# Side-chain substitutions in a minibinder against a Mycolicibacterium cupin

The surface that this binder covered on its target, a cupin from Mycolicibacterium, consisted mostly of β-strands, bordered by a short loop and both ends of the chain. It offered hydrophobic side chains, charged groups and exposed backbone available for hydrogen bonding. Every structure and binding outcome described here was computed rather than measured.

Target sequence: MPEVPPDPARTLFTDNPAIVDPHVTSIESFSRDADRLLVNFTAGTPDCFGVHPVTYETPDAVTVELRGGTPPESVGRMCIALAVHGTAEVALQAPLGSRQVLAVQ

Starting sequence of the 90-residue minibinder: GEELLEFAKFIAKYFEDRGAEEAKADKDNPGNTAYLIRVGNGFIQLQQDGDKFKFYVGREDEELSVEASSLEEAIEKFEENRDEIEKILQ

Structure prediction before any mutation:
């Protein structure tokens, strides 16, 4: 996945560790925001689709597993199948620095 | 490639009874792959950089990083550090 400039037009998703039926969601690209890491993806609207980025940090790399699923308050809700271009900040224990970014498929 | 997968299978089998979960991770460019094995509250990440094999064992602020020049050496170093690896992954 490529590095791209941050895009303010992307819909911001906040980390939701409580999503139901989590599954690995594809990461299309990543962006740097100072020493922060953003991952970019296609998802449903935030009312109906939640994300939970999980990270595994080594000295050489940050590996991101983007979990997608249903917010608990939306379980059983009728949702229109709309695609949005999303982004989410990935919590890091150390500044991103020059580390490689890897994506779990 | 094939040797890194063999190493990943060795690690996953070693921790099978602890519910090890294996995942493949890709870099931003084709041809570079890492394997992530989640064990307990920690993980082992396996990478190959050219001819070198690397494995990193981590849990919060406890860590071990090992480099080897062959699959055979990587397995030997895993076994040499087995007690520390298991301590980190508890």
């Amino acid at each position: 996945m490529p590095e791209v400039p941050p895009d303010p037009a992307r819909t911001l998703f906040t980390d939701n560790p409580a999503i139901v039926d989590p599954h690995v969601t594809s990461i299309e690209s990543f962006s740097r925001d100072a020493d922060r890491l953003l991952v970019n993806f296609t998802a449903g609207t935030p009312d109906c689709f939640g994300v939970h980025p999980v990270t595994y940090e080594t000295p050489d790399a940050v590996t991101v597993e983007l979990r997608g699923g249903t917010p608990p308050e939306s379980v059983g809700r009728m949702c229109i199948a709309l695609a949005v271009h999303g982004t989410a900040e990935v919590a890091l224990q150390a500044p991103l620095g020059s580390r490689q970014v890897l994506a779990v498929q | 490639g094939e040797e890194l997968l063999e190493f990943a299978k060795f690690i996953a089998k070693y921790f099978e009874d602890r519910g090890a979960e294996e995942a493949k991770a890709d870099k931003d460019n084709p041809g570079n792959t890492a394997y992530l094995i989640r064990v307990g509250n920690g993980f082992i990440q396996l990478q190959q950089d050219g001819d070198k094999f690397k494995f990193y064992v981590g849990r919060e602020d406890e860590e071990l990083s090992v480099e080897a020049s062959s699959l055979e050496e990587a397995i030997e170093k895993f076994e040499e550090n087995r007690d520390e690896i298991e301590k980190i992954l508890q």

In the starting model, binder K24 and D26, on strand 1, paired through their backbones with target Q105 and A103. Binder L36 and R38, on strand 2, rested against target Y56. On strand 3, binder F43 covered target Y56 and T58, while the binder's own Y56, on strand 4, lay against target T58 and P59.

Each round altered the template, meaning the best design so far, and was compared with it. Substitutions always refer to the binder.

## Round 1: A23K

With A23K in place, the binder was predicted to outperform the starting design. The alanine, on strand 1, had only grazed target V104. Lysine packed against that valine and formed a salt bridge with target E65, its hydrocarbon stem and positive tip apparently suiting a spot where hydrophobic and acidic residues sat together. A23K was carried forward.

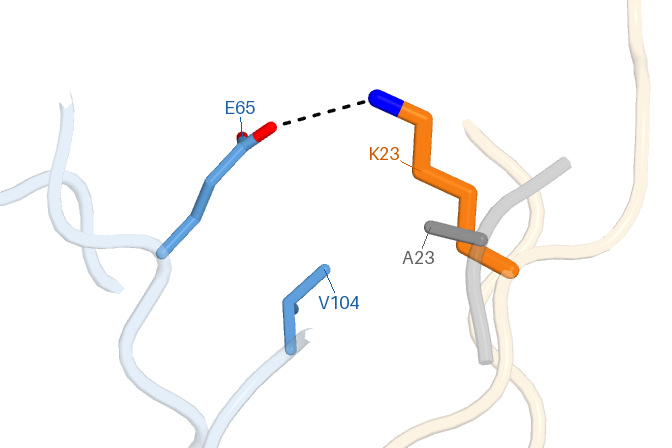
A23K, with the old side chain in gray, the new one in orange and target E65 and V104 in blue. Only one of the repeated predictions is pictured each time, with dashes for its possible hydrogen bonds; the discussion ignores those that don't recur across predictions.

## Round 2: F43D/Q47V

Predicted binding after F43D/Q47V was greatly reduced. On strand 3, binder F43 had covered target Y56 and T58, whereas binder Q47 made only glancing contacts. The variant could not be placed reliably on the target. Exchanging an aromatic ring for a small charged group was the likelier cause, although the round did not separate the substitutions. Neither was kept.

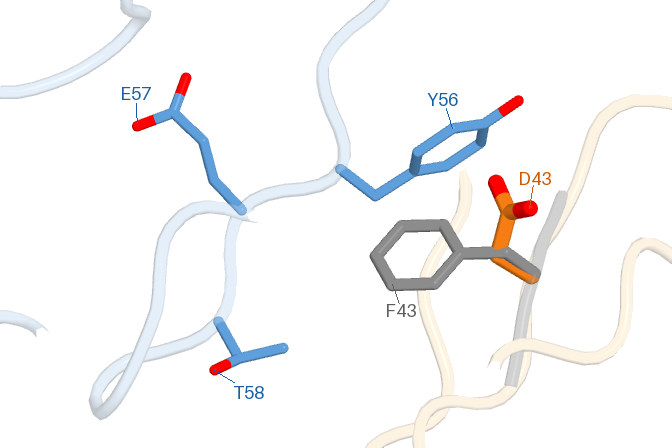
F43D laid onto the earlier design's pose, beside target Y56, E57 and T58.

## Round 3: D26I/Y56I

The verdict on D26I/Y56I was that it bound far worse in the prediction. Binder D26 had hydrogen-bonded to target A103 and Q105, and binder Y56 had lain against target T58 and P59. No trustworthy arrangement emerged for the variant. Isoleucine offers neither a polar tip nor a flat ring, so either change could have contributed. Both were dropped.

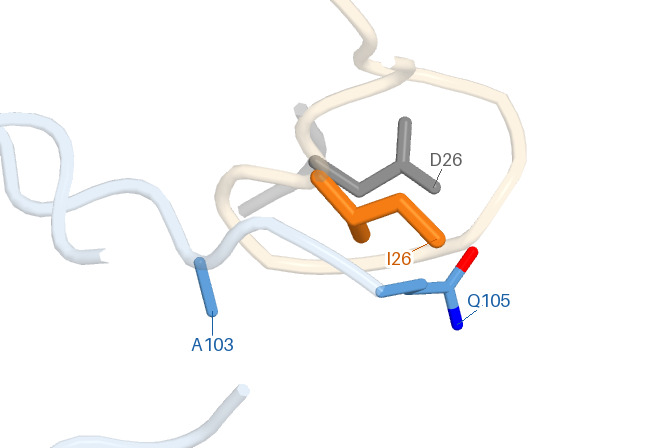
D26I with target A103 and Q105.

## Round 4: D26Q/P30N

Bearing D26Q/P30N, the binder was predicted to bind more strongly. Glutamine reproduced the aspartate's contacts, pairing with the backbone of target A103 and both hydrogen-bonding and packing with target Q105. Binder position 30, in a loop, had no lasting contact before or after. The contacts did not explain the gain, and both substitutions entered the template with neither singled out.

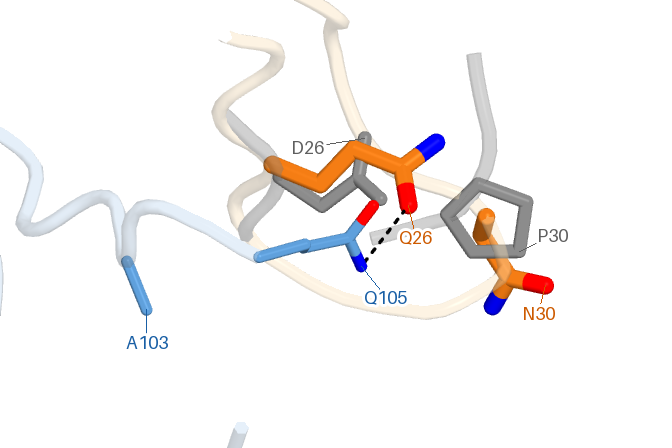
D26Q/P30N with target A103 and Q105.

## Round 5: G58D

With G58D in place, the binder matched the template in predicted binding. The glycine, on strand 4, had made no consistent contact, and aspartate merely brushed target E57, perhaps too lightly for their like charges to matter. The template kept glycine.

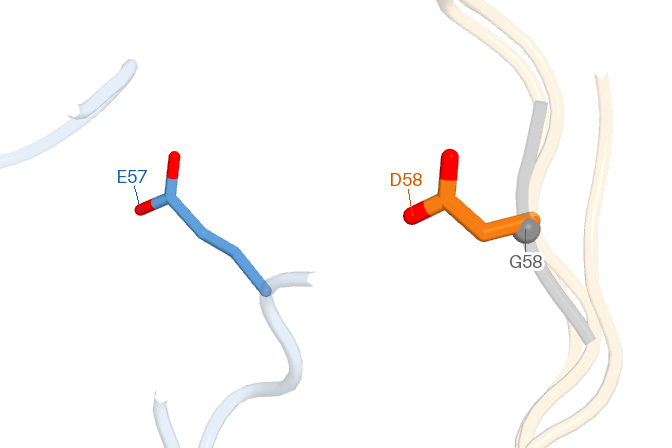
G58D with target E57.

## Round 6: Q26E

Computed binding after Q26E was essentially unchanged. Glutamate retained the pairing with target A103, lost the hydrogen bond to target Q105, and added contacts that included target M1 and L102. Nearby, binder N29 gained a backbone hydrogen bond to target Q100, while binder A25 left target V104. A busier interface was no better, and glutamine stayed.

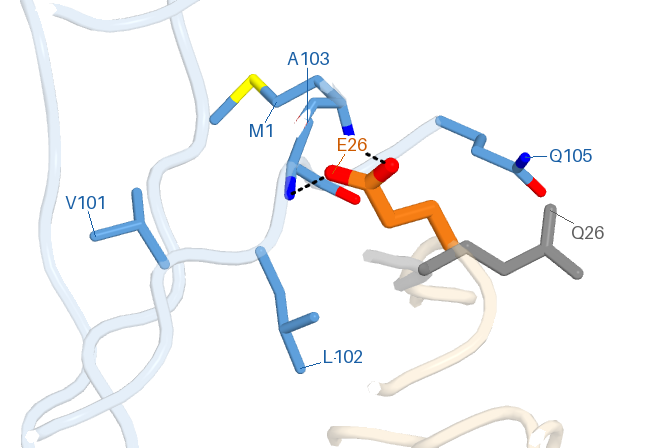
Q26E among target M1, L102, A103 and Q105.

## Round 7: K23S/K24H

For K23S/K24H, the prediction was much weaker binding. Serine gave up the salt bridge to target E65 and scarcely reached target V104. Histidine preserved the backbone pairing with target Q105 and added a hydrogen bond to it. Binder R38 took up a salt bridge with target E65, evidently without compensating. Round 1 made the loss of binder K23 a plausible cause, though the histidine could not be cleared. The template stood.

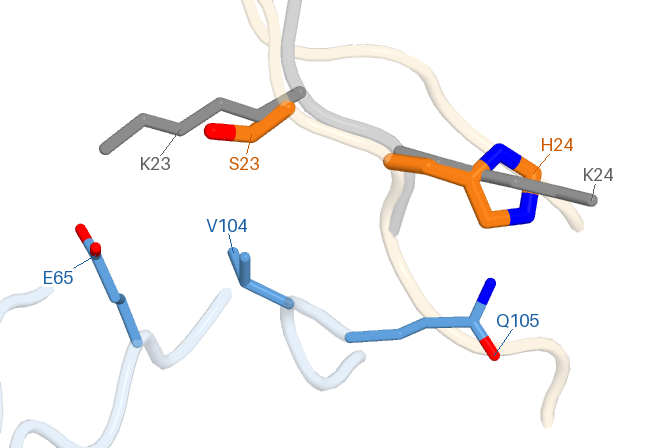
K23S/K24H with target E65, V104 and Q105.

## Round 8: Q47W

Bearing Q47W, the binder showed about the same modelled affinity. Glutamine had skimmed target T58, A61, Q100 and L102, and the much larger tryptophan only skimmed target D60, which lost its salt bridge to binder K54. The ring seemed to find no surface to settle on, and it was not adopted.

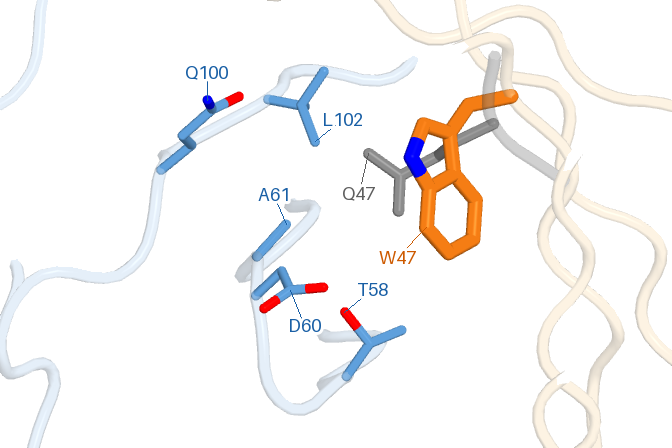
Q47W with target T58, D60, A61, Q100 and L102.

## Round 9: K27Y

With K27Y in place, the binder was predicted to underperform the template. This loop lysine had leaned on target L102 and shared a backbone hydrogen bond with target M1. Tyrosine packed against target Q100 and L102, but the backbone bond disappeared, as did the salt bridge between binder K54 and target D60. Those polar losses may have outweighed the added packing. Lysine remained.

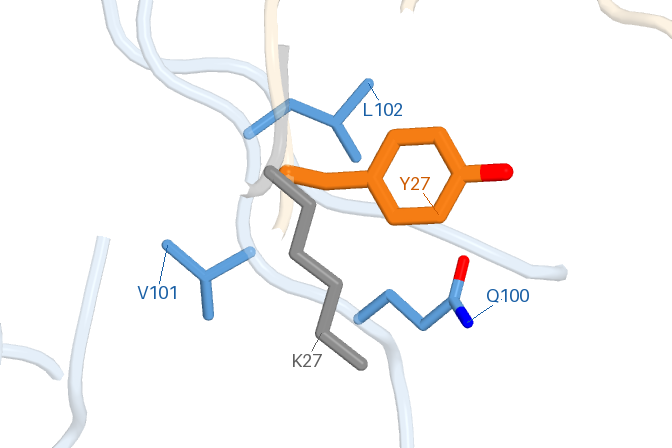
K27Y with target Q100, V101 and L102.

## Round 10: F43E

Predicted binding after F43E fell sharply. Phenylalanine had spanned target Y56 and T58, and with glutamate there the complex had no dependable geometry. Burying a carboxylate means stripping away its water, a cost this uncharged patch probably could not repay. This single change supported the suspicion raised in round 2, and it was discarded.

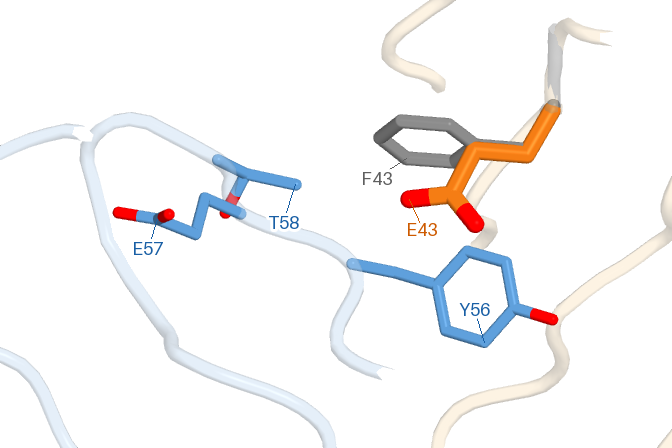
F43E laid onto the earlier design's pose, beside target Y56, E57 and T58.

## Round 11: D28V

The result for D28V was weaker predicted binding. The loop aspartate had hardly touched target M1, whereas valine packed against target P2, S29, F30 and V101. These added contacts did not account for the decline, a reminder that new packing alone is poor evidence of improvement. The template kept aspartate.

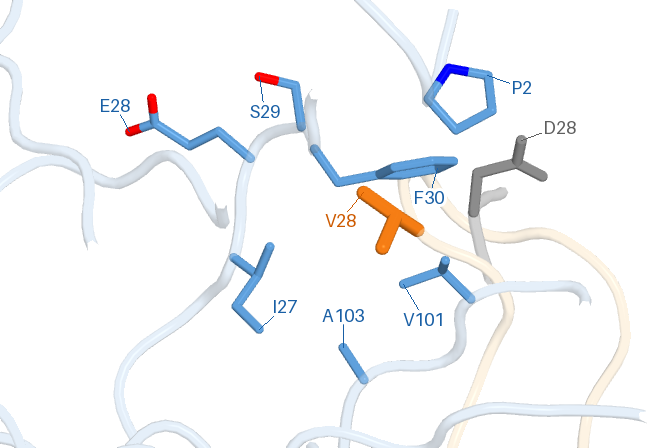
D28V, with the old binder laid onto the new pose, near target P2, S29, F30 and V101.

## Round 12: Q45F

Bearing Q45F, the binder was expected to hold the target more tightly. Glutamine, on strand 3, had rested on target T58 and hydrogen-bonded to target T63. Phenylalanine surrendered that bond but reached across target T58, A61 and L102, and binder A25 also settled against that leucine. This largely nonpolar patch appeared to prefer a ring to an amide. Q45F joined the template.

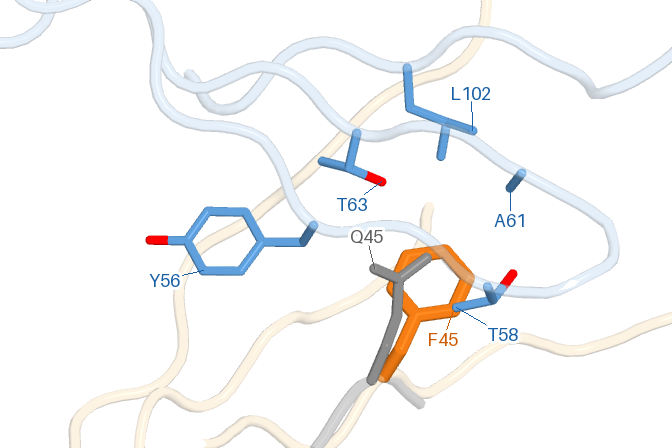
Q45F with target Y56, T58, A61, T63 and L102.

## Round 13: R38H/Y56Q

With R38H/Y56Q in place, the binder fell far below the template in predicted binding. Histidine still touched target Y56 but lacked the arginine's hydrogen bond to it. At binder position 56, glutamine kept target T58 and hydrogen-bonded to target D60, but lost the tyrosine's packing on target P59. Either loss might have mattered, and removing the arginine's charge from beside target R67 did not rescue the pair. Neither was retained.

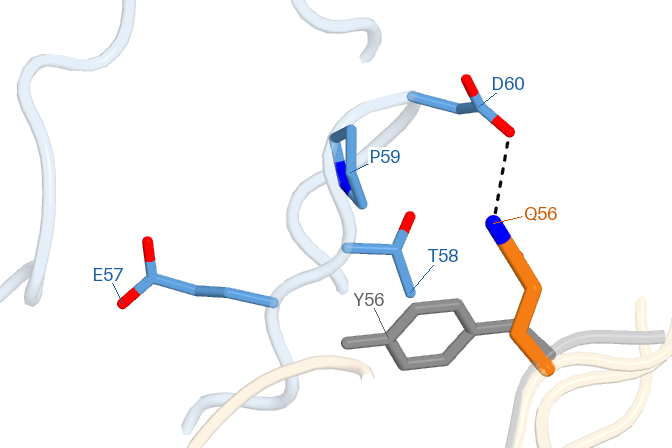
Y56Q with target E57, T58, P59 and D60.

## Round 14: A25V

Modelled binding after A25V stayed about level. Alanine, on strand 1, had contacted target L102 and V104, while valine contacted target T63 and L102. Binder F45 meanwhile lost its hold on target A61 and L102, suggesting that the two binder side chains competed for space. Alanine stayed.

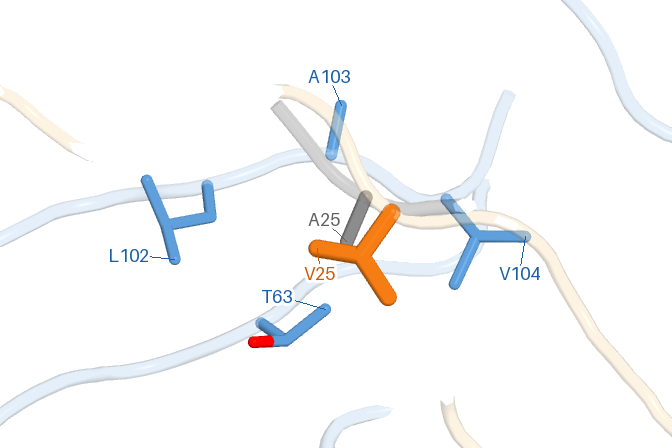
A25V with target T63, L102, A103 and V104.

## Round 15: K24I/F43Y

The verdict on K24I/F43Y was far poorer predicted binding. Isoleucine maintained the backbone pairing with target Q105. Tyrosine stayed on target Y56 and hydrogen-bonded to the backbone of target E57, but no longer covered target T58. Its hydroxyl may have drawn the ring out of position, although removing the lysine could also have hurt. Both were set aside.

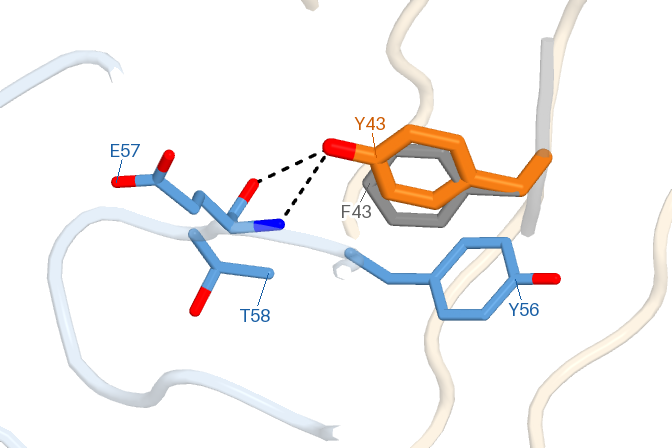
F43Y with target Y56, E57 and T58.

## Round 16: Q26E

Bearing Q26E, now alongside F45, the binder again had roughly unchanged predicted strength. Glutamate made the same contacts as glutamine with target A103 and Q105. Since an acid was tolerated here in both backgrounds, charge removal alone was an unlikely explanation for round 4. The template kept glutamine.

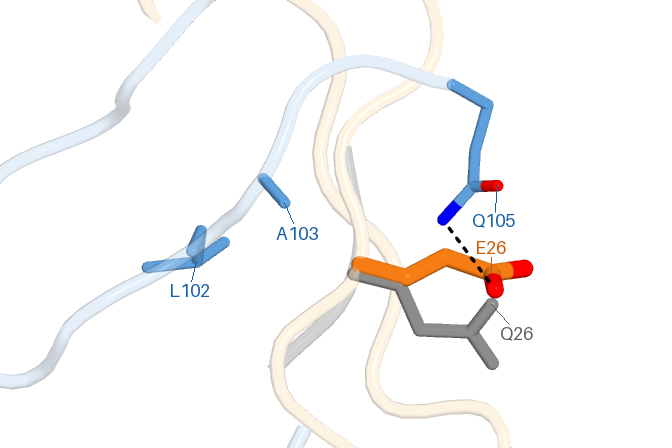
Q26E with target L102, A103 and Q105.

## Round 17: Y56S

With Y56S in place, the binder was predicted to trail the template by a wide margin. Tyrosine had covered target T58 and P59, while serine barely reached the threonine. Binder E62 came against the proline, apparently a poor replacement for an aromatic face. This suggested that losing the ring had also hurt in rounds 3 and 13. Tyrosine was retained.

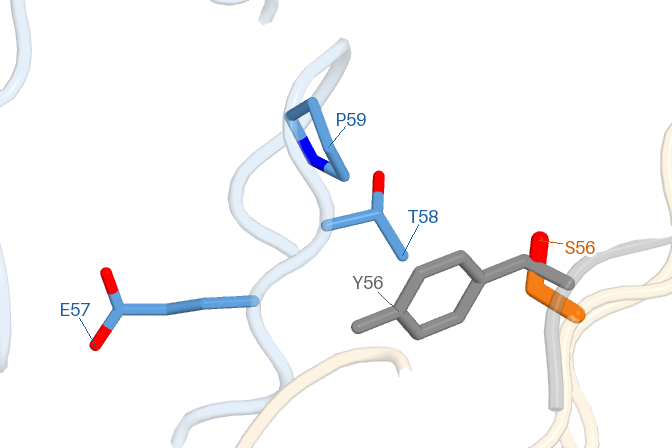
Y56S with target E57, T58 and P59.

## Round 18: K24E/L36Y

Computed binding after K24E/L36Y dropped steeply. Binder K24 had paired with the backbone of target Q105, and binder L36 had rested on target Y56. The variant's placement was too uncertain to reveal new contacts. Charge reversal on strand 1 and crowding on strand 2 were both possible causes, and the template was unchanged.

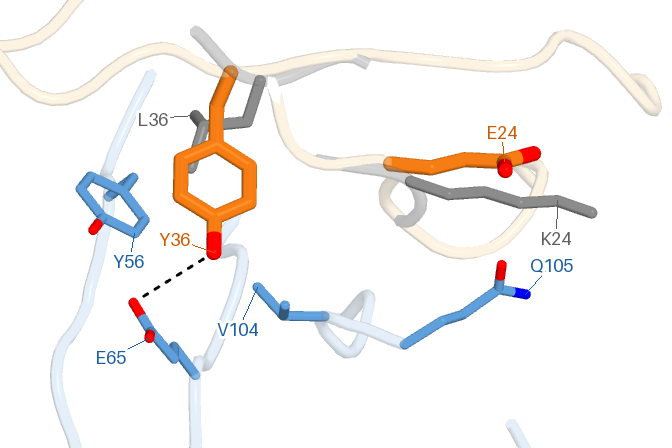
K24E/L36Y with target Y56, E65, V104 and Q105.

## Round 19: A34L/L36F

For A34L/L36F, the prediction was much worse binding. On strand 2, alanine had lightly touched target L102 and leucine had packed against target Y56. No convincing complex emerged once both were enlarged. The added bulk may have held the surfaces apart, though neither substitution was tested alone. Both were dropped.

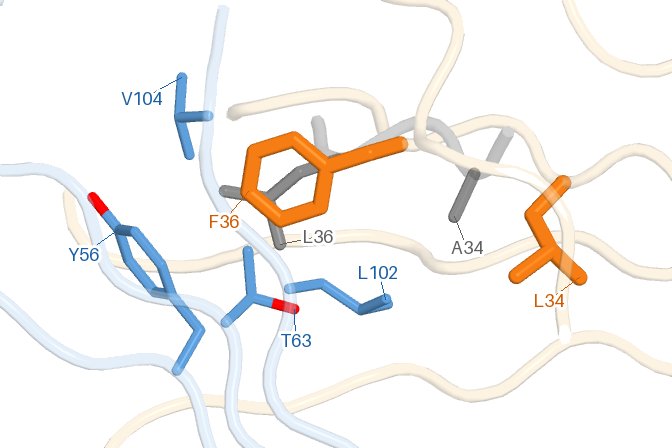
A34L/L36F with target Y56, T63, L102 and V104.

## The design carrying A23K/D26Q/P30N/Q45F

The best design overall was the template established in round 12. It was predicted to bind far better than the start, and its interface was modelled with confidence.

Final sequence: GEELLEFAKFIAKYFEDRGAEEKKAQKDNNGNTAYLIRVGNGFIFLQQDGDKFKFYVGREDEELSVEASSLEEAIEKFEENRDEIEKILQ

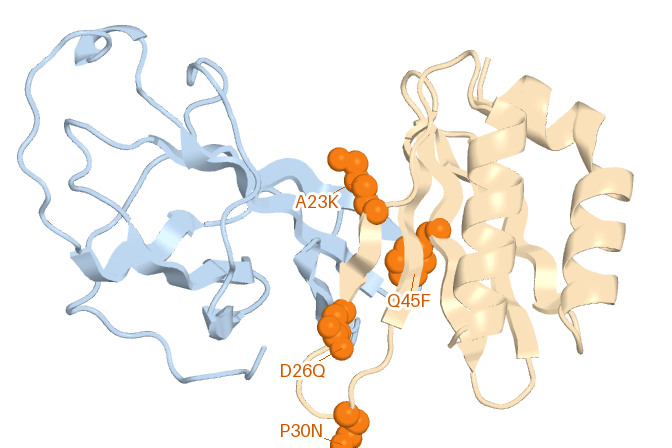
The final complex, with the target in pale blue, the binder in pale orange and the A23K/D26Q/P30N/Q45F side chains as orange spheres.

## What this target wanted from a binder

The predictions favored aromatic cover for the target strand bearing Y56 and T58 and for its surroundings. Phenylalanine at binder position 43 spanned those residues, phenylalanine at 45 reached target A61 and L102, and tyrosine at binder position 56 extended to target P59. Binder L36 and R38 completed the packing around target Y56, although neither was varied alone.

Along strand 1, the favored design paired its backbone with target A103 and Q105 and used lysine at binder position 23 to engage target E65 and V104. Binder position 25 accepted alanine or valine, and position 26 glutamine or glutamate. Substitutions at the peripheral binder positions 47 and 58 made little difference.

On the binder, the predictions argued most directly against an acid at 43, serine in place of the ring at 56, and tyrosine at 27 or valine at 28 in the loop. Paired substitutions also gave reason for caution about adding bulk at 34 and 36, replacing K23, K24 or R38, or putting a hydroxyl on F43. Overall, the models favored preserving the aromatic contacts and backbone pairing, then extending them with side chains matched to the adjacent target surface.